Antibody Fv variants against ribosomal protein bL21

The site on large ribosomal subunit protein bL21 poses a mixed chemical problem. Its strands and loops set aliphatic side chains beside charged and polar groups, so a binder has to cover a nonpolar surface while leaving the polar atoms with partners or with access to water. All structures and binding effects described here come from computational prediction, and none has been measured in a laboratory.

Target sequence: MYAVLKTGGKQYRVQEGDVIYVEKLDAEVDSTVELEEVLAVGTDAGIKVGAPVVAGAKVVAKVAAQGKAKKVIVFKYKAKKDYRRKNGHRQPYTKLVIEKIEA

Starting antibody Fv: VH: EVQLVQSGAEVKKPGSSVKVSCKASGGTSKAYILSWVRQAPGQGLEWMGVILPRVGFTNYAQKFQGRVTITADESTSTAYMELSSLRSEDTAVYYCARAESGTLRFQYWGQGTLVTVSS VL: NFMLTQPHSVSESPGKTVTISCTRSSGSIGSKFVQWYQQRPGSAPTTVIYENNKRPSGVPDRFSGSIDSSSNSASLTISGLKTEDEADYYCQSSSITQPMFVFGGGTKLTVL

Here is the predicted structure of the unmutated complex.
């Protein structure tokens, strides 16, 4: 069984045990979240397609980490005197471990 | 009953791209999946990829990854398959095929579009 | 990745029975539903069996499908062969990974 879920404007095809990195969710590390925006569920019998979501479907995931992605290094040869300037912009993310697909 | 009508035959040169359309008519508002399947002359059916038009999810056969793009416009009930970097081996009839939500059978097929890639 | 292997051709006389095999190279044949399609020359395929052994409306009951786990294969059986059954036949299976759908190589049925 797999699910296509949507979070943070992005789609993810997941199975139980998968690890995904999503736009930051407001949840504590080691907590469980339920992702209800399930666009499709693939089973041995067929592919259920949402209109726009598959009714009654959800993905249960554990929050494994909260972090910020490291940006690719940009050539900046100065800013040598202002410690108040930011040293780059890092996108926040939430690391999820998919525990269960309920369909 | 759903009918799938595809765009007409095309003759292309190696290295170019082709975009084939598949328009649905007579259908319902039921959710569905749509695949593109090709058949080279005298050869079997080869699955290329799938789209879930309502949600925009796509998945491509590894052989075509990076060369194929499948899109859909629900407002016109039309799906598209674009294949780039064409080679003579891409000469085939290209079919669109539709399965209703909750099934794995392609119940509806387009008439096919012959794409000839001449060197 | 997996493949579905079919015999290239089979032939049989009208009124007789033919069986077309479809062998899966990896993973269990029984883990996913198998469909069978009929294709006449110059035409698009049509479904004759879905979900291993079910017939769409309008398909005669002389068409049947089966699974054999010991040989890791599916079979299409056509009894009481008619000349109109002369066509190419394809099995199809699926995967939750890659590729999502796979067709067999096809079998040309000749009714002599």
């Amino acid at each position: 069984m797999y699910a296509v879920l949507k979070t943070g404007g992005k789609q993810y095809r997941v199975q139980e045990g998968d690890v995904i990195y999503v736009e930051k969710l407001d949840a504590e590390v080691d907590s469980t979240v339920e992702l209800e925006e399930v666009l499709a569920v693939g089973t041995d019998a067929g592919i259920k397609v949402g209109a726009p979501v598959v009714a009654g479907a959800k993905v249960v995931a554990k929050v494994a980490a909260q972090g910020k992605a490291k940006k690719v290094i940009v050539f900046k040869y100065k800013a040598k005197k202002d410690y108040r300037r930011k040293n780059g912009h890092r996108q926040p993310y939430t690391k999820l471990v998919i525990e269960k697909i309920e369909a | 009953e759903v009918q799938l009508v595809q765009s007409g035959a095309e003759v292309k040169k190696p290295g170019s791209s082709v975009k084939v359309s598949c328009k649905a008519s007579g259908g319902t508002s039921k959710a569905y999946i749509l695949s593109w399947v090709r058949q080279a002359p005298g050869q079997g059916l080869e699955w290329m990829g799938v789209i879930l038009p309502r949600v925009g999810f796509t998945n491509y056969a590894q052989k075509f990854q990076g060369r194929v793009t499948i899109t859909a416009d629900e407002s016109t009930s039309t799906a598209y398959m674009e294949l780039s970097s064409l080679r003579s081996e891409d000469t085939a009839v290209y079919y669109c095929a539709r399965a209703e939500s909750g099934t794995l059978r392609f119940q509806y097929w387009g008439q096919g579009t012959l794409v000839t890639v001449s060197s | 990745n997996f493949m579905l292997t079919q015999p290239h051709s089979v032939s049989e006389s009208p009124g007789k029975t033919v069986t077309i095999s479809c062998t899966r190279s990896s993973g269990s044949i029984g883990s996913k539903f198998v469909q069978w399609y009929q294709q006449r020359p110059g035409s698009a395929p049509t479904t004759v069996i879905y979900e291993n052994n079910k017939r769409p409306s309008g398909v005669p009951d002389r068409f049947s499908g089966s699974i054999d786990s010991s040989s890791n294969s599916a079979s299409l059986t056509i009894s009481g062969l008619k000349t109109e059954d002369e066509a190419d036949y394809y099995c199809q299976s699926s995967s939750i990974t890659q590729p999502m759908f796979v067709f067999g190589g096809g079998t040309k049925l000749t009714v002599l």

Residues are numbered sequentially along each chain, without an antibody numbering scheme. In the starting model, the heavy-chain loops cover much of the target stretch from Ala45 to Ala51 and also reach Val4, Gln11, Arg13 and Leu39. The light chain meets target Tyr2, Arg13, Gln15, Asp44, Ala45 and Ile47. Each variant is built on and compared with the parent, meaning the best design up to that point.

Light-chain F33L replaces a CDR-L1 phenylalanine that rests against target Ala45. The substitution is predicted to stabilize the complex, and the variant becomes the parent. Leucine keeps the Ala45 contact, while light-chain Ile96 loses its packing against target Gln15. A smaller aliphatic side chain may fit this loop more easily than a ring, although the contacts do not establish that.

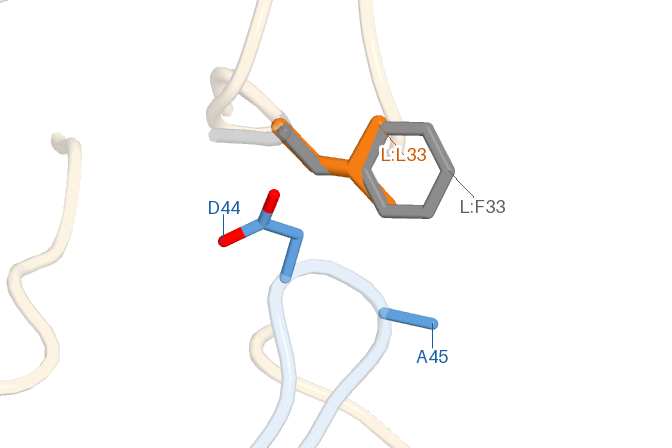
Light-chain F33L is shown with the old side chain in gray, the new one in orange, and target Asp44 and Ala45 in blue. Only one of the repeated predictions is pictured each time, with dashes for its possible hydrogen bonds; a bond that most other predictions lack is treated as absent in the text.

Heavy-chain S101I alters a CDR-H3 serine that lies against target Val49 and hydrogen-bonds to its backbone. This change is predicted to destabilize the complex greatly, and the parent is kept. The variant cannot be placed reliably on the target, so its contacts are unknown. Isoleucine lacks the hydroxyl needed for the hydrogen bond, and its bulk probably crowds the target strand.

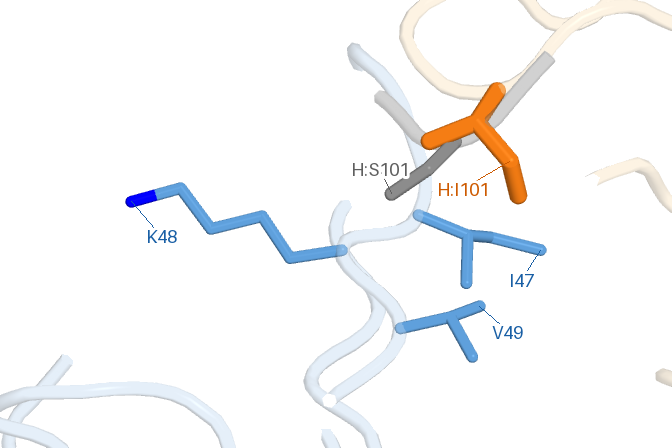
Heavy-chain S101I is shown with target Ile47, Lys48 and Val49.

In CDR-H2, heavy-chain L52E exchanges a leucine that also touches target Val49 for glutamate. A large destabilization is predicted, and the substitution is dropped. No dependable binding geometry emerges. The likely cost is that of putting a carboxylate against a nonpolar side chain, where it would shed water without gaining a partner.

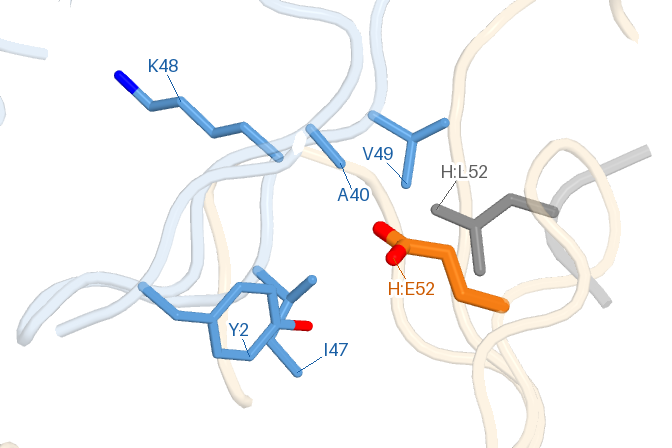
Heavy-chain L52E is shown with target Tyr2, Ala40, Ile47, Lys48 and Val49.

Light-chain G30T adds a side chain at a CDR-L1 position that has no consistent contact with the target. It is predicted to destabilize the complex and is not carried forward. Threonine makes no lasting contact either, although light-chain Ile96 regains its packing against target Gln15. The contacts do not explain the loss; glycine may permit a loop conformation that threonine strains.

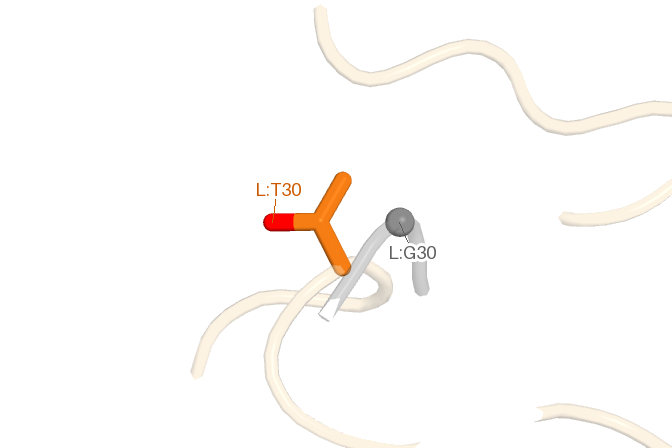
Light-chain G30T is shown, with no target residue near enough to be drawn.

Light-chain I96S shortens a CDR-L3 residue whose side chain meets target Tyr2 and whose backbone hydrogen-bonds to target Arg13. Predicted stability is essentially unchanged, so the parent stays. Serine gives up the Tyr2 contact but preserves the hydrogen bond, which suggests that this piece of nonpolar packing contributes little.

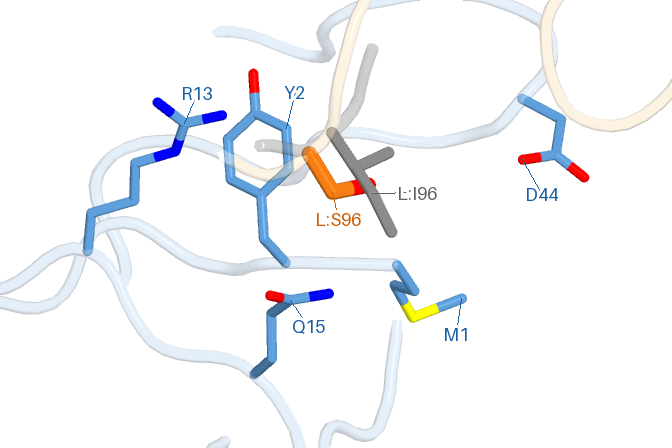
Light-chain I96S is shown with target Met1, Tyr2, Arg13, Gln15 and Asp44.

Heavy-chain G102I replaces the CDR-H3 glycine that shares a main-chain hydrogen bond with target Ile47. The substitution is predicted to destabilize the complex and is set aside. The modelled arrangement is too uncertain for contacts to be assigned. One possibility is that isoleucine, which branches right next to the backbone, hinders the close approach of the two main chains.

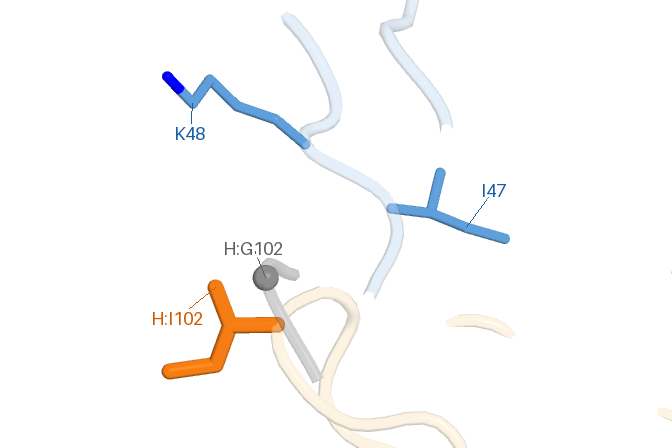
Heavy-chain G102I is shown with target Ile47 and Lys48.

Heavy-chain S101Y puts tyrosine in place of the serine that touches target Val49 and bonds to its backbone. The prediction is a strongly destabilized complex, and serine is retained. As with isoleucine here, no trustworthy placement is found. Tyrosine has a hydroxyl, but at the far end of a ring, so the position probably needs small size as well as a hydrogen-bonding group.

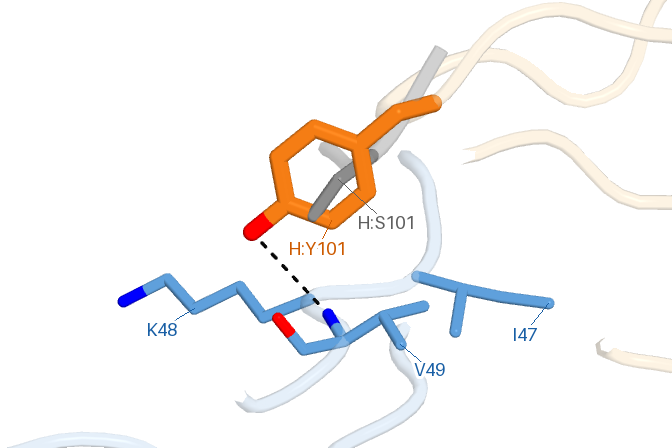
Heavy-chain S101Y is shown with target Ile47, Lys48 and Val49.

Heavy-chain A31F enlarges a CDR-H1 alanine that sits against target Val49. This substitution is predicted to destabilize the complex, leaving the parent as it is. Where the ring would lie remains unresolved. Several heavy-chain residues already surround Val49, and the available space may suit a methyl group better than a benzyl group.

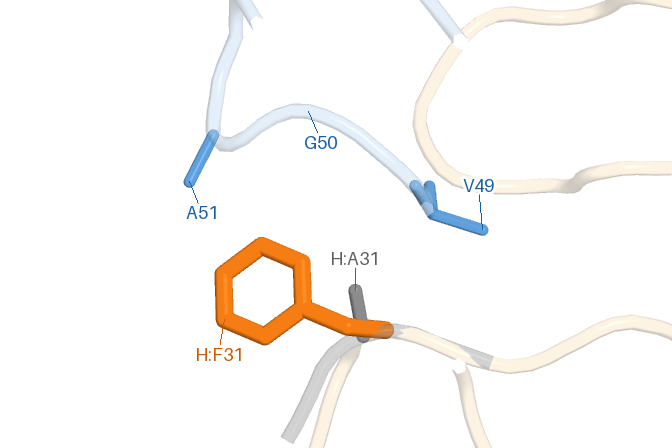
Heavy-chain A31F is shown with target Val49, Gly50 and Ala51.

Light-chain T97Q lengthens a CDR-L3 residue that only grazes target Arg13 and Gln15. The complex is predicted to be about as stable as before, and the variant is not adopted. Glutamine retains just a marginal contact with Gln15, so its extra reach appears to find no useful partner.

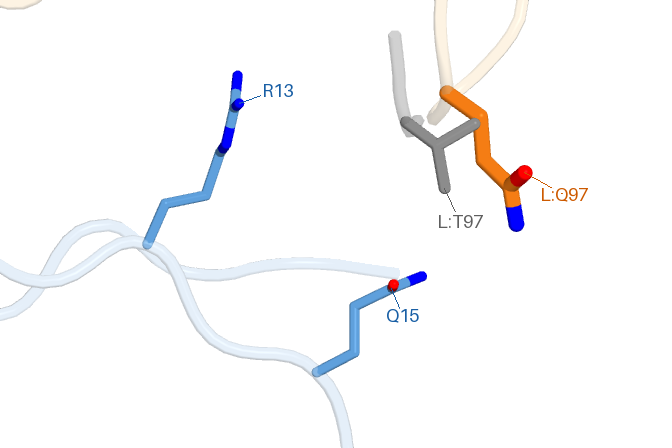
Light-chain T97Q is shown with target Arg13 and Gln15.

Heavy-chain G102M introduces methionine at the glycine whose backbone pairs with target Ile47. The predicted effect is neutral, and the parent keeps glycine. Methionine preserves the main-chain hydrogen bond and lies against target Lys48. Nearby, heavy-chain Leu104 gains contact with target Ile47, while heavy-chain Ser101 loses its packing against target Val49. Together with the isoleucine result, this suggests that the position has room for a flexible side chain but tolerates branching near the backbone poorly.

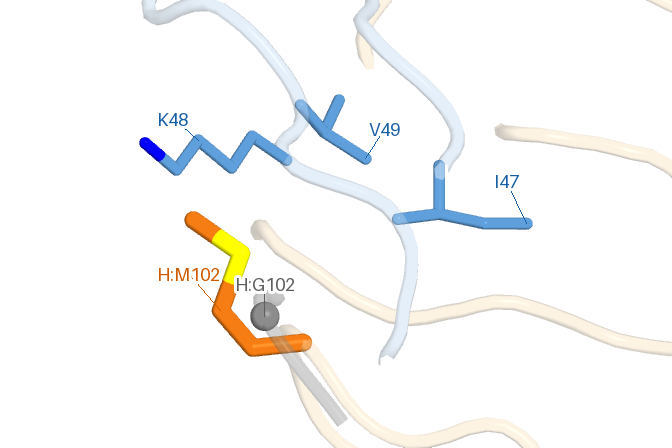
Heavy-chain G102M is shown with target Ile47, Lys48 and Val49.

Light-chain T97D places a negative charge where threonine brushes target Arg13 and Gln15. No appreciable change in stability is predicted, and the parent is unchanged. Aspartate forms a hydrogen bond to Gln15. At this apparently peripheral position, the new bond may merely replace one that the groups would otherwise make with water.

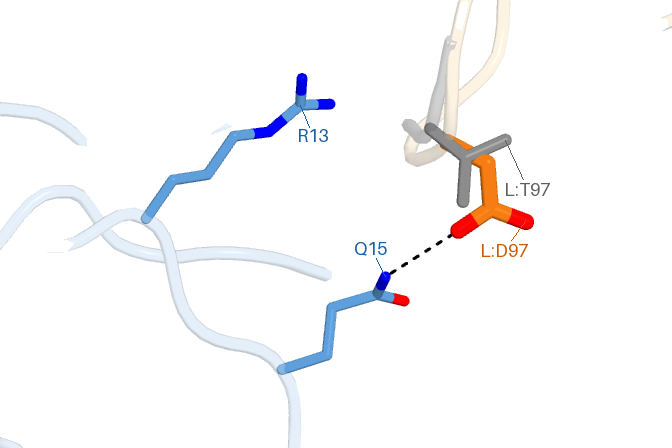
Light-chain T97D is shown with target Arg13 and Gln15.

Light-chain S31F installs an aromatic ring at a CDR-L1 serine that has only slight contact with target Asp44. It is predicted neither to stabilize nor to destabilize the complex and is not kept. Phenylalanine engages Asp44 just as lightly, so its added bulk probably lies outside the interface.

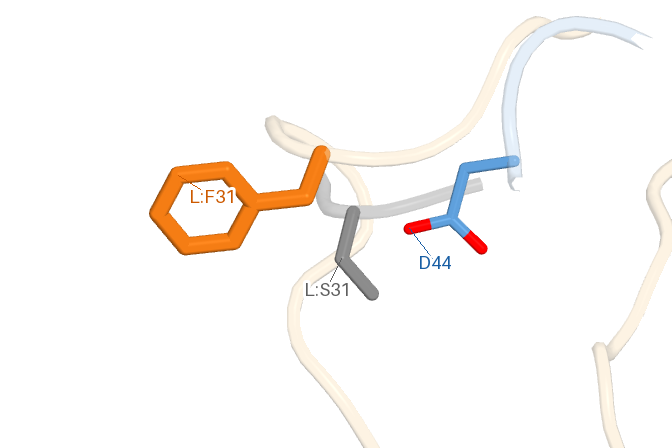
Light-chain S31F is shown with target Asp44.

Light-chain S31N swaps the same serine, at the fringe of target Asp44, for asparagine. Predicted stability again matches that of the parent, which is retained. The contact remains marginal. With a hydroxyl, an amide and a ring all faring alike, side-chain identity seems to matter little here.

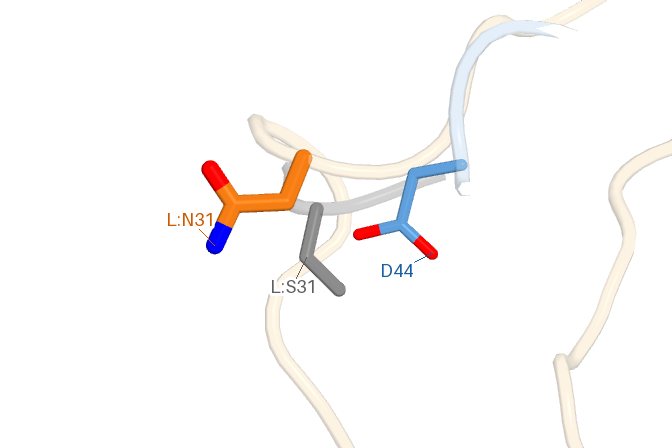
Light-chain S31N is shown with target Asp44.

Light-chain K32A truncates a CDR-L1 lysine that lies against target Asp44 and forms a salt bridge with it. The substitution is predicted to stabilize the complex greatly, and this variant becomes the parent. Alanine scarcely reaches Asp44, but main-chain hydrogen bonds appear between light-chain Leu33 and target Asp44 and between heavy-chain Thr103 and target Ile47. Light-chain Thr97 also settles against target Gln15, while light-chain Ile96 loses contact with target Tyr2. A plausible reading is that the long lysine holds the backbones apart, and that their pairing is worth more than a salt bridge that must compete with water.

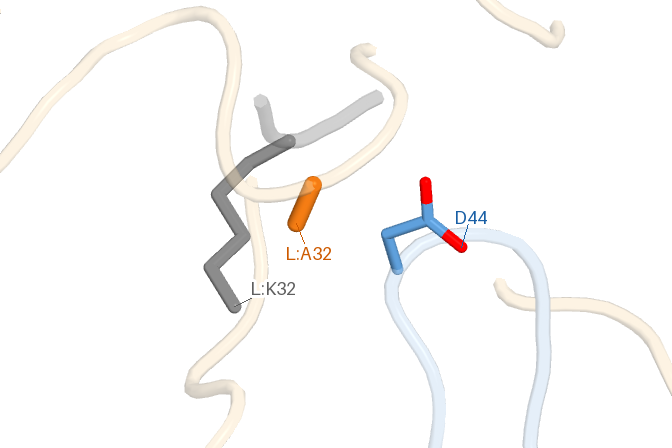
Light-chain K32A is shown with target Asp44.

On this parent, heavy-chain S101R substitutes arginine for the serine that contacts target Val49 and hydrogen-bonds to its backbone. A severe destabilization is predicted, and the variant is discarded. Arginine only skims target Ile47 and Val49, and the serine's hydrogen bond is gone. The newly formed main-chain bonds of heavy-chain Thr103 and light-chain Leu33 also disappear, as does the contact of light-chain Phe101 with target Ile47. A large residue here probably pushes the partners apart, which would fit the isoleucine and tyrosine results too.

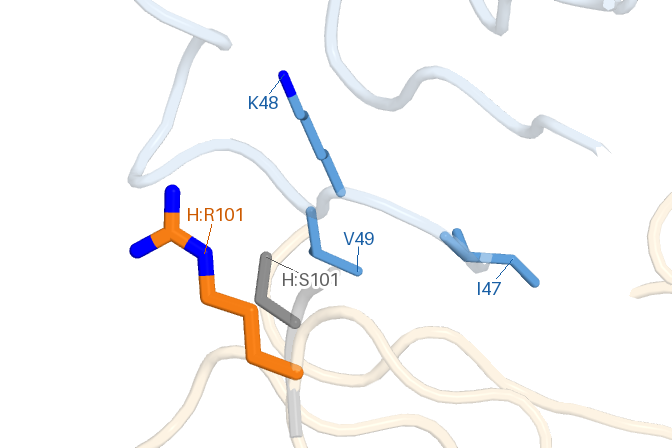
Heavy-chain S101R is shown with target Ile47, Lys48 and Val49.

Heavy-chain P53H replaces a CDR-H2 proline that makes no persistent contact with the target. The change is predicted to stabilize the complex and is carried forward. Histidine touches target Val49 only faintly, but heavy-chain Ile33 now packs against that valine, while heavy-chain Ser101 loses its packing there and keeps its hydrogen bond. The benefit is probably indirect, perhaps because removing the proline ring lets the neighbouring loops adjust around Val49.

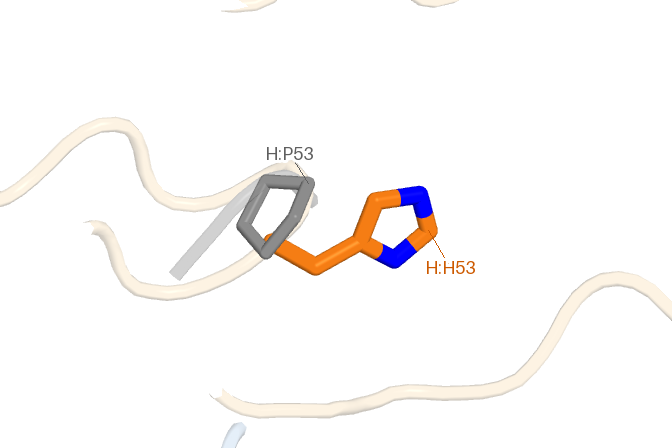
Heavy-chain P53H is shown, with no target residue near enough to be drawn.

The best design overall combines light-chain K32A+F33L with heavy-chain P53H. It is predicted to form a far more stable complex than the starting Fv, and its interface is modelled with confidence.

Final antibody Fv: VH: EVQLVQSGAEVKKPGSSVKVSCKASGGTSKAYILSWVRQAPGQGLEWMGVILHRVGFTNYAQKFQGRVTITADESTSTAYMELSSLRSEDTAVYYCARAESGTLRFQYWGQGTLVTVSS VL: NFMLTQPHSVSESPGKTVTISCTRSSGSIGSALVQWYQQRPGSAPTTVIYENNKRPSGVPDRFSGSIDSSSNSASLTISGLKTEDEADYYCQSSSITQPMFVFGGGTKLTVL

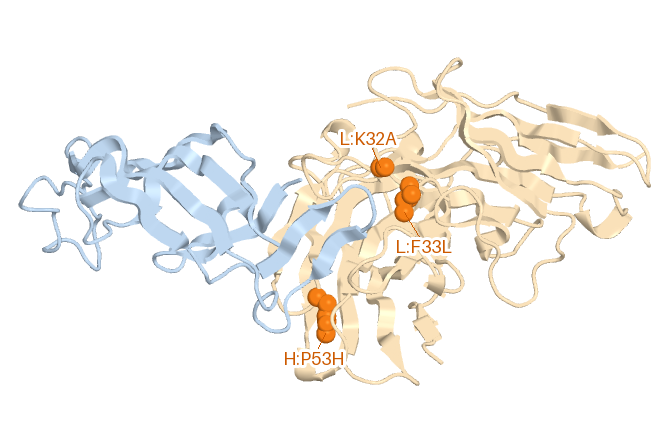
The whole final complex is shown with the target in pale blue, the binder in pale orange, and the side chains that differ from the start as orange spheres.

The predictions favor a binder that hydrogen-bonds closely along the target backbone from Asp44 to Val49. Light-chain Leu33 pairs with target Asp44, heavy-chain Gly102 and Thr103 pair with target Ile47, and the small hydroxyl side chain of heavy-chain Ser101 reaches the backbone of target Val49. Nonpolar side chains surround these bonds: heavy-chain Ala31, Ile33 and Leu52 enclose target Val49, while heavy-chain Ile33 and Leu104 and light-chain Phe101 cover target Ile47. Heavy-chain Val55 and Phe57, which are not varied, extend the interface to target Val4, Gln11, Arg13 and Leu39.

Within this arrangement, the predictions favor alanine over lysine at light-chain position 32, leucine over phenylalanine at light-chain position 33, and histidine over proline at heavy-chain position 53. Light-chain positions 31, 96 and 97 tolerate the substitutions tried, without benefit. The changes to avoid, on the same computed evidence, are bulky replacements for heavy-chain Ser101, a negative charge at heavy-chain Leu52, a large ring at heavy-chain Ala31, and side chains branched next to the backbone at heavy-chain Gly102 or light-chain Gly30.